The site on this EthD domain-containing protein from Pleosporales posed a problem of mixed chemistry. Aromatic and aliphatic side chains from a helix and nearby strands lay among amide and charged groups, so a nanobody had to cover greasy surface without leaving polar atoms stranded. All structures and binding effects described here came from computation, and none from experiment.

Target sequence: MLPLFTVLIFGFRAANITHAEYKDHYDNVHVPLAKSIAGSAWPISHTRHYYGGNASLAAISAPMEWDSMAVLTFKDETHAFKFNYILGLPEAAARIHGDEKHFMAEGSPKMVVIGTDTSITKA

Starting nanobody: QVQLQESGGGLVQPGGSLRLSCAASGSLLSFLFPGWYRQPPGKQREWVATILLRGTILYADSVKGRFAISRDNAKNTVYLQMNDLKPEDTAVYYCNADSFFRGSWGQGTQVTVSS

Predicted starting complex, target first:
Amino acid sequence: MLPLFTVLIFGFRAANITHAEYKDHYDNVHVPLAKSIAGSAWPISHTRHYYGGNASLAAISAPMEWDSMAVLTFKDETHAFKFNYILGLPEAAARIHGDEKHFMAEGSPKMVVIGTDTSITKA
Amino acid sequence: QVQLQESGGGLVQPGGSLRLSCAASGSLLSFLFPGWYRQPPGKQREWVATILLRGTILYADSVKGRFAISRDNAKNTVYLQMNDLKPEDTAVYYCNADSFFRGSWGQGTQVTVSS
């Protein structure tokens, strides 16, 4: 069995919005929009980790430039390709990129394609 | 930044063949999913063919058995061999240098299949 296919998405919040506003828009507007466009091509999971909104946790953490890191897990490379191609078609991309302007900084998001280059050590 | 140049389109009769080329320039070695797309008159752009990272090739059902995608890494070029062309294949054809839904599109090359 081939390992799951992983893509990371690093997000950078727009100027003059709070971390709470960023998370709220991403969770409640952007992700539902992307999911509606992707249909059956939606990843197995779309997990978003938000950084910087909890001052106590930020104070004990290494400083990072990103405000969110999403882990997208796909069944295989074909599943990831279909997601990529559907969201990349001109009309879909225009809707996605248009919504990003409401909550993401210019140059955001940044993608890292991990693929199957994943190792797991369990307890 | 990757820049793309599609070529090889033209007017052809039904049953004919054309070979499209997509040359990439710039810092260029990575088409993530080298692929061809097309936009028929009055319709939205649709996917045609792609090469996955491990070399598996996928085709849209409407072109299977008639079209063949390939690449030449030394020339940084992706090709689409189109055989047994039908009027339904009339479209502007685009290649895409994809950085996971951040890909760039060229101007495209017109393919017209008409008797």
């Amino acid at each position: 069995m081939l390992p799951l296919f992983t893509v990371l998405i690093f997000g950078f919040r727009a100027a003059n919005i709070t971390h709470a506003e960023y998370k709220d828009h991403y969770d409640n507007v952007h992700v539902p929009l992307a999911k509606s466009i992707a249909g059956s091509a939606w990843p197995i999971s779309h997990t978003r980790h938000y950084y910087g909104g909890n001052a106590s946790l930020a104070a004990i953490s290494a400083p990072m430039e990103w405000d969110s890191m999403a882990v997208l897990t796909f069944k295989d490379e074909t599943h990831a390709f279909k997601f990529n191609y559907i969201l990349g078609l001109p009309e879909a991309a225009a809707r996605i990129h248009g919504d990003e302007k409401h909550f993401m900084a210019e140059g955001s998001p940044k993608m890292v394609v991990i693929g199957t280059d994943t190792s797991i050590t369990k307890a | 930044q990757v820049q793309l140049q599609e070529s090889g389109g033209g007017l052809v009769q039904p049953g004919g063949s054309l070979r499209l080329s997509c040359a990439a320039s710039g810092s260029l070695l990575s088409f993530l999913f080298p692929g061809w797309y097309r936009q028929p008159p009055g319709k939205q752009r649709e996917w045609v063919a792609t090469i996955l990272l491990r070399g598996t090739i996928l085709y849209a059902d409407s072109v299977k058995g008639r079209f063949a995608i390939s690449r030449d890494n030394a020339k940084n070029t992706v090709y689409l061999q189109m055989n047994d062309l039908k009027p339904e294949d009339t479209a502007v054809y685009y290649c895409n240098a994809d950085s996971f839904f951040r890909g760039s599109w060229g101007q495209g090359t017109q393919v017209t299949v008409s008797s």

Numbering ran sequentially along each chain, not by an antibody scheme. Each round made swaps in the template, the best design so far, and was compared with it.

Round 1 made L52→F + R54→I in CDR2 together with D98→H in CDR3, and the modelled interface deteriorated. L52 had rested against target E77, T78 and F81, and R54 had hydrogen-bonded to target T116. The variant could not be placed reliably on the target, so the loss could not be traced to any one swap.

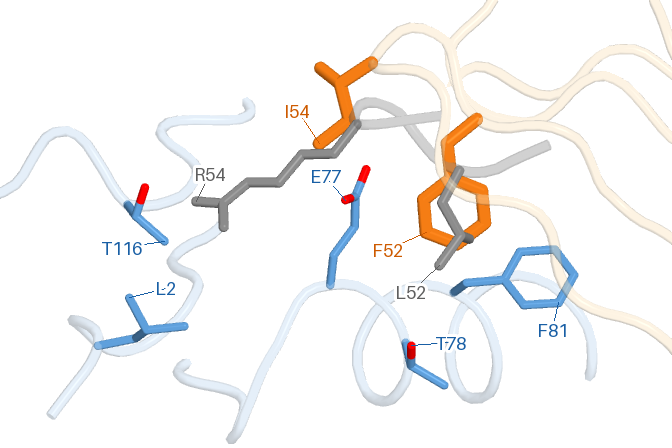
L52→F + R54→I near target E77, T78, F81 and T116, with old side chains gray, new ones orange and target residues blue. Each close-up shows one of several predicted models, with close polar atoms joined by dashes; only those that persist from model to model count as bonds in the text.

Round 2 tried T50→G in CDR2. The modelled interface deteriorated. Threonine had leaned on the ring of target F81, which glycine hardly reached. New contacts from R54 to target E77 and from W105 to target P90 apparently did not make up for the missing side chain.

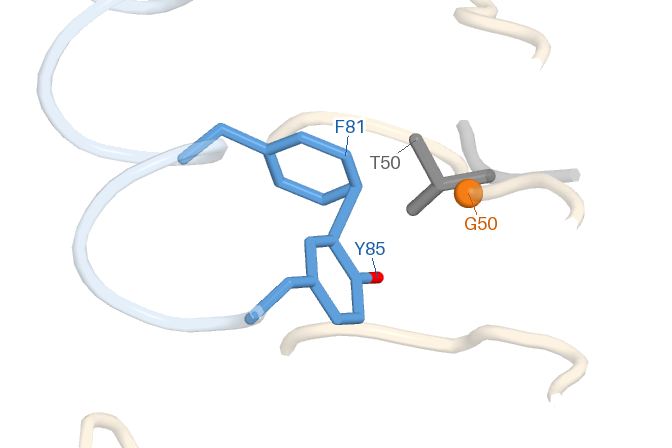
T50→G beside target F81 and Y85.

With F33→L + T50→I + D98→N in round 3, the modelled interface deteriorated. F33 in CDR1 had covered target E77, F81 and N84, whereas leucine only grazed E77 and N84. I50 still met target F81, and position 98 remained marginal. Lost aromatic coverage was a plausible cause, though it was not isolated.

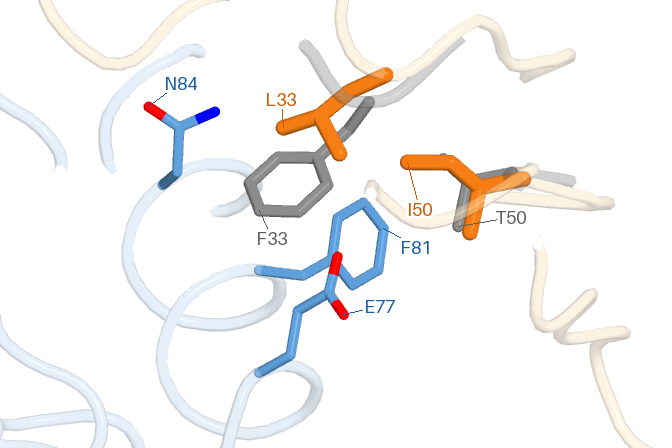
F33→L + T50→I with target E77, F81 and N84.

Round 4 introduced T50→F, and the modelled interface deteriorated. Despite its size, the ring found no lasting partner, and the contact with target F81 disappeared. Taken with the glycine result, this suggested a space suited to a compact side chain.

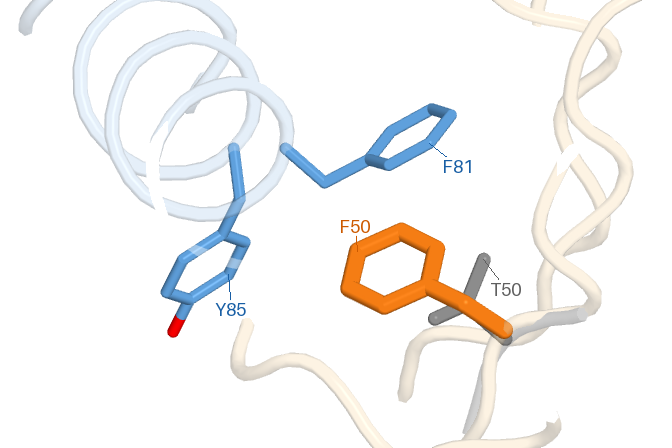
T50→F beside target F81 and Y85.

Round 5 made F101→L in CDR3. The modelled interface improved, and the variant became the template. Leucine touched the same target residues, F83, N84, L87 and M111, and kept the backbone hydrogen bond to N84. These unchanged contacts did not explain the gain, although a smaller hydrophobic group may have fitted with less strain.

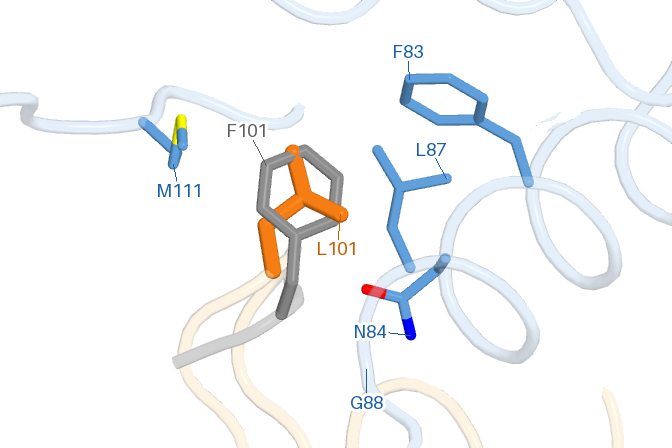
F101→L among target F83, N84, L87 and M111.

After L53→V + L58→F + D98→N in round 6, the modelled interface deteriorated sharply. Valine gave up L53's contact with target F5 and its backbone hydrogen bond to target E77. D98 hydrogen-bonded to target N84 in this template, but neutral asparagine scarcely reached it. F58 added contact with target T78, so the two lost hydrogen bonds seemed the likelier culprits.

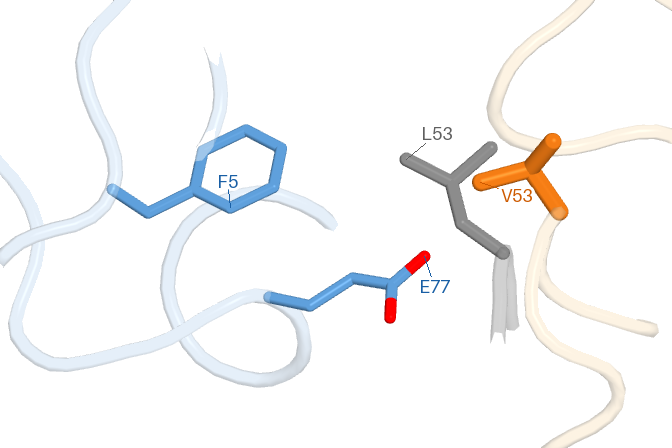
L53→V near target F5 and E77.

Round 7 tested R102→D in CDR3, and the modelled interface deteriorated. Arginine had formed a salt bridge with target E100, hydrogen-bonded to target H97 and lain against target P109. Aspartate kept none of this, probably because it was much shorter and carried the same charge as the glutamate.

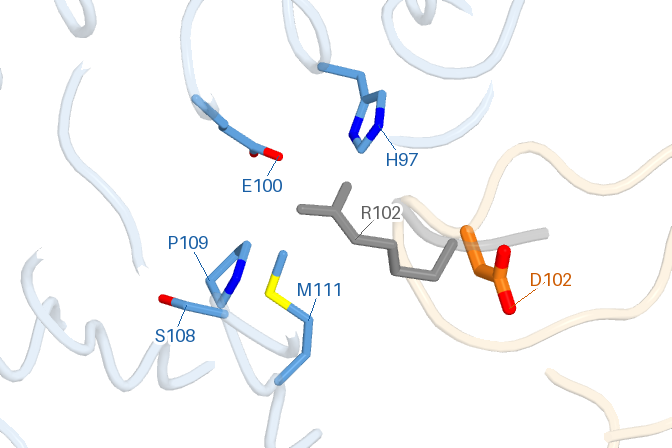
R102→D with target H97, E100, P109 and M111.

Round 8 tested R102→K. Here too the modelled interface deteriorated. Lysine preserved the positive charge yet only brushed target P109. Charge alone thus seemed insufficient, and arginine's reach and flat guanidinium group, with its several hydrogen-bond donors, probably mattered.

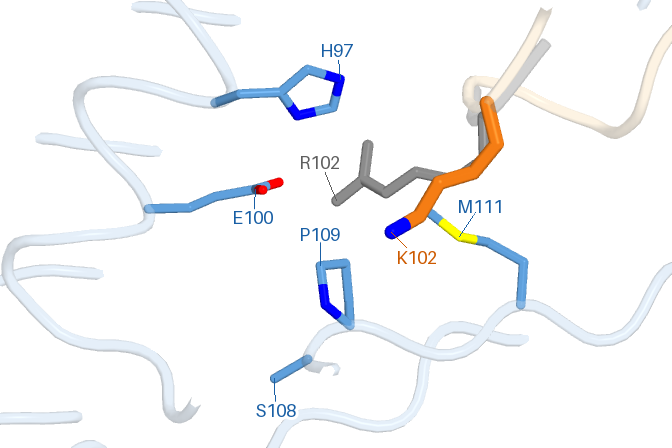
R102→K with target H97, E100, P109 and M111.

In round 9, L28→I + L53→S + G103→P improved the modelled interface, and all three swaps were carried forward. S53 lost leucine's contact with target F5 but kept the backbone hydrogen bond to target E77 and added another through its hydroxyl. P103 settled against target G88 and may have stiffened CDR3. I28 in CDR1 made no lasting contact, and R102 lost its bond to target H97. Either new interaction could have contributed, but neither was tested alone.

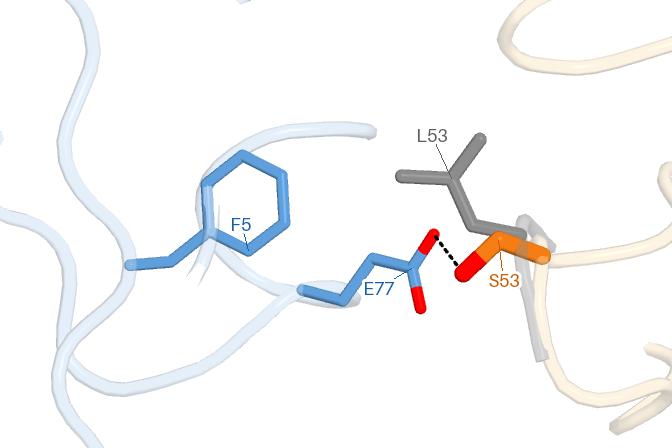
L53→S near target F5 and E77.

Round 10 combined L52→Y + F100→L + L101→N, and the modelled interface deteriorated severely. No dependable binding geometry emerged. In the template, F100 reached target V7, F74, F83, N84, M111 and V113, with L101 covering adjacent surface. Shrinking one and making the other polar plausibly undermined this largely hydrophobic patch, although tyrosine at 52 could have shared the blame.

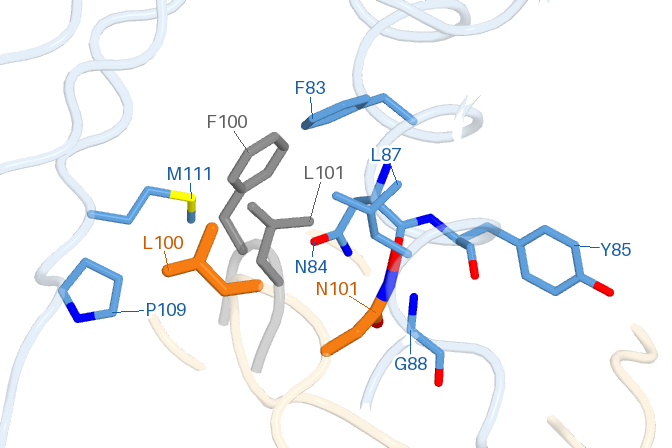
F100→L + L101→N among target F83, N84, L87 and M111.

Round 11 brought S30→A + P34→L + S99→K. The modelled interface improved, making this the template. Neither CDR1 swap touched the target steadily, and K99 in CDR3 only skimmed target V113. Nearby L32 gained contact with target F5, while several contacts lapsed, including the hydrogen bond from framework Q44 to target E91. The contacts offered no clear explanation, leaving a change in loop shape as one possibility.

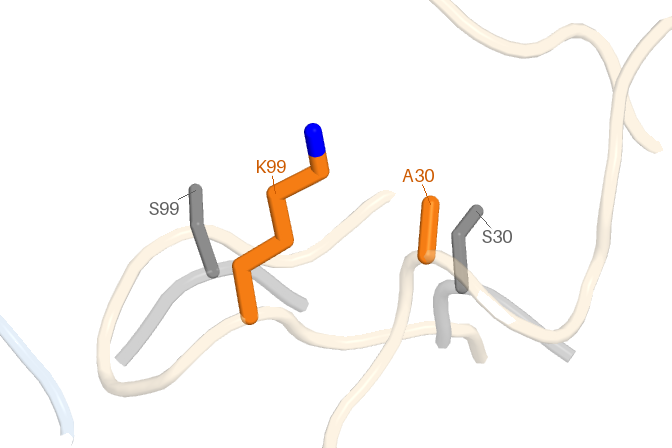
S30→A + S99→K, with no target residue close enough to be drawn.

Under F100→T in round 12, the modelled interface deteriorated greatly. Of the ring's target partners, V7, F74, F83, N84 and M111, threonine retained only M111. A short, partly polar side chain presumably left this hydrophobic hollow unfilled.

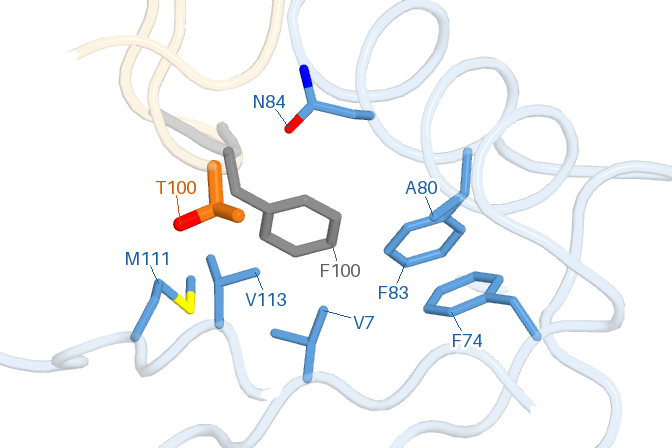
F100→T among target V7, F74, F83, N84 and M111.

Round 13 made F33→I + L58→A + K99→T, and a large deterioration of the modelled interface followed. I33 held target F81 but lost N84, while A58 and T99 had no persistent partners. L32 also left target F5, and S53 lost its backbone bond to target E77. Trimming two side chains around target F81 may have loosened the seating of CDR1 and CDR2.

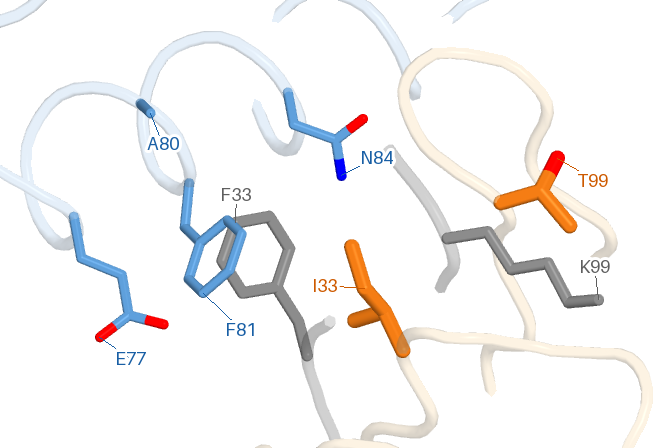
F33→I + K99→T with target E77, A80, F81 and N84.

Round 14 tried F100→L alone. The modelled interface deteriorated. Leucine kept target V7, N84 and M111 but missed the rings of F74 and F83. The loss was smaller than with threonine, suggesting that hydrophobic bulk did part of the job and an aromatic ring did it more fully.

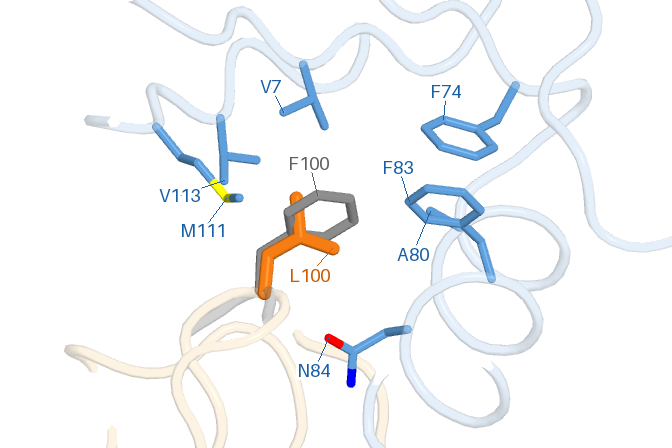
F100→L among target V7, F74, F83, N84 and M111.

In round 15, F33→W left the modelled interface essentially unchanged, and the template kept F33. The indole hydrogen-bonded to target E77 and spread over E77, A80, F81 and N84. However, L32 lost target F5 and L52 lost target T78, so the gains may have been offset by displacing neighbours.

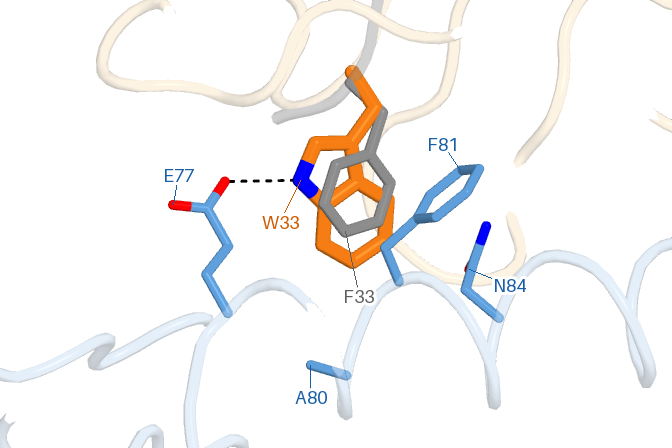
F33→W beside target E77, A80, F81 and N84.

Round 16 combined F33→L + R54→I + L58→E, and the modelled interface deteriorated steeply. This time L33 retained target F81 and N84, and I54 lay against target E77. Glutamate at 58 lost target F81, and the contacts of L32 and L52 thinned. Placing a carboxylate where leucine had covered an aromatic ring was a likely cost, though the swaps were not separated.

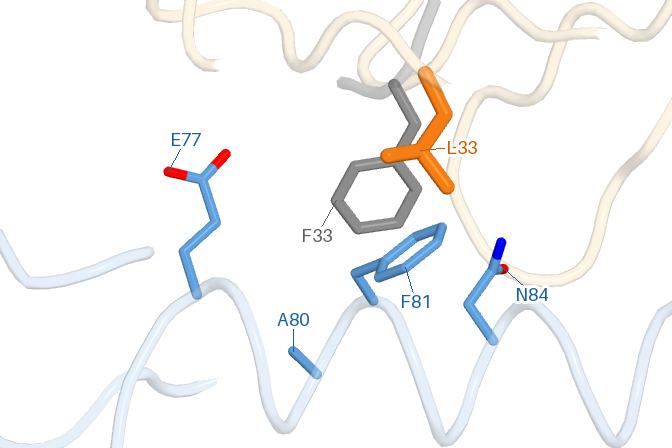
F33→L beside target E77, A80, F81 and N84.

The best design was the template from round 11, which carried L28→I + S30→A + P34→L + L53→S + S99→K + F101→L + G103→P. Its modelled interface was confidently predicted and much improved over the start.

Final nanobody: QVQLQESGGGLVQPGGSLRLSCAASGSILAFLFLGWYRQPPGKQREWVATILSRGTILYADSVKGRFAISRDNAKNTVYLQMNDLKPEDTAVYYCNADKFLRPSWGQGTQVTVSS

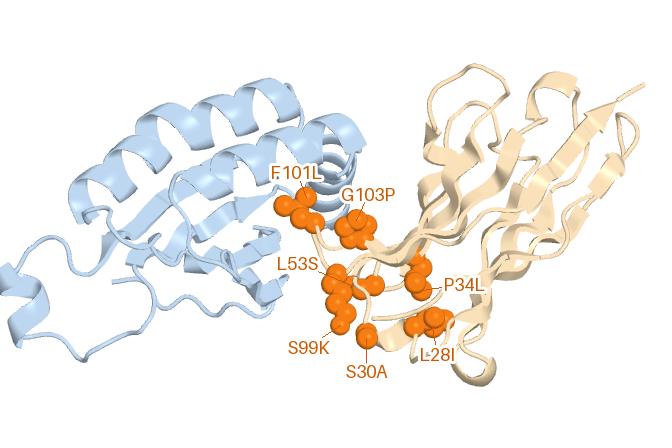
The whole final complex, with the target pale blue, the nanobody pale orange and side chains that differ from the start as orange spheres.

Against this target, the predictions favored a CDR3 with phenylalanine at 100, reaching target V7, F74, F83 and M111, and leucine at 101 covering target L87 and M111. The amide of target N84 was satisfied by D98 and the backbone of L101. Arginine was preferred at 102, where it finally lay against target M111 and hydrogen-bonded to the backbone of target P109.

Along the helix, the predictions favored surrounding target F81 with an aromatic residue at 33, compact threonine at 50 and leucines at 52 and 58, while framework Y37 and W47 covered target Y85. Serine at 53 supplied hydrogen bonds to target E77, and L32 covered target F5 and V113. The preferences at 52, 53, 58 and 98 were less certain because they rested on combined swaps. The clearest things to avoid for predicted binding were a smaller or polar side chain at 100, lysine or aspartate at 102, and either glycine or a bulky ring at 50.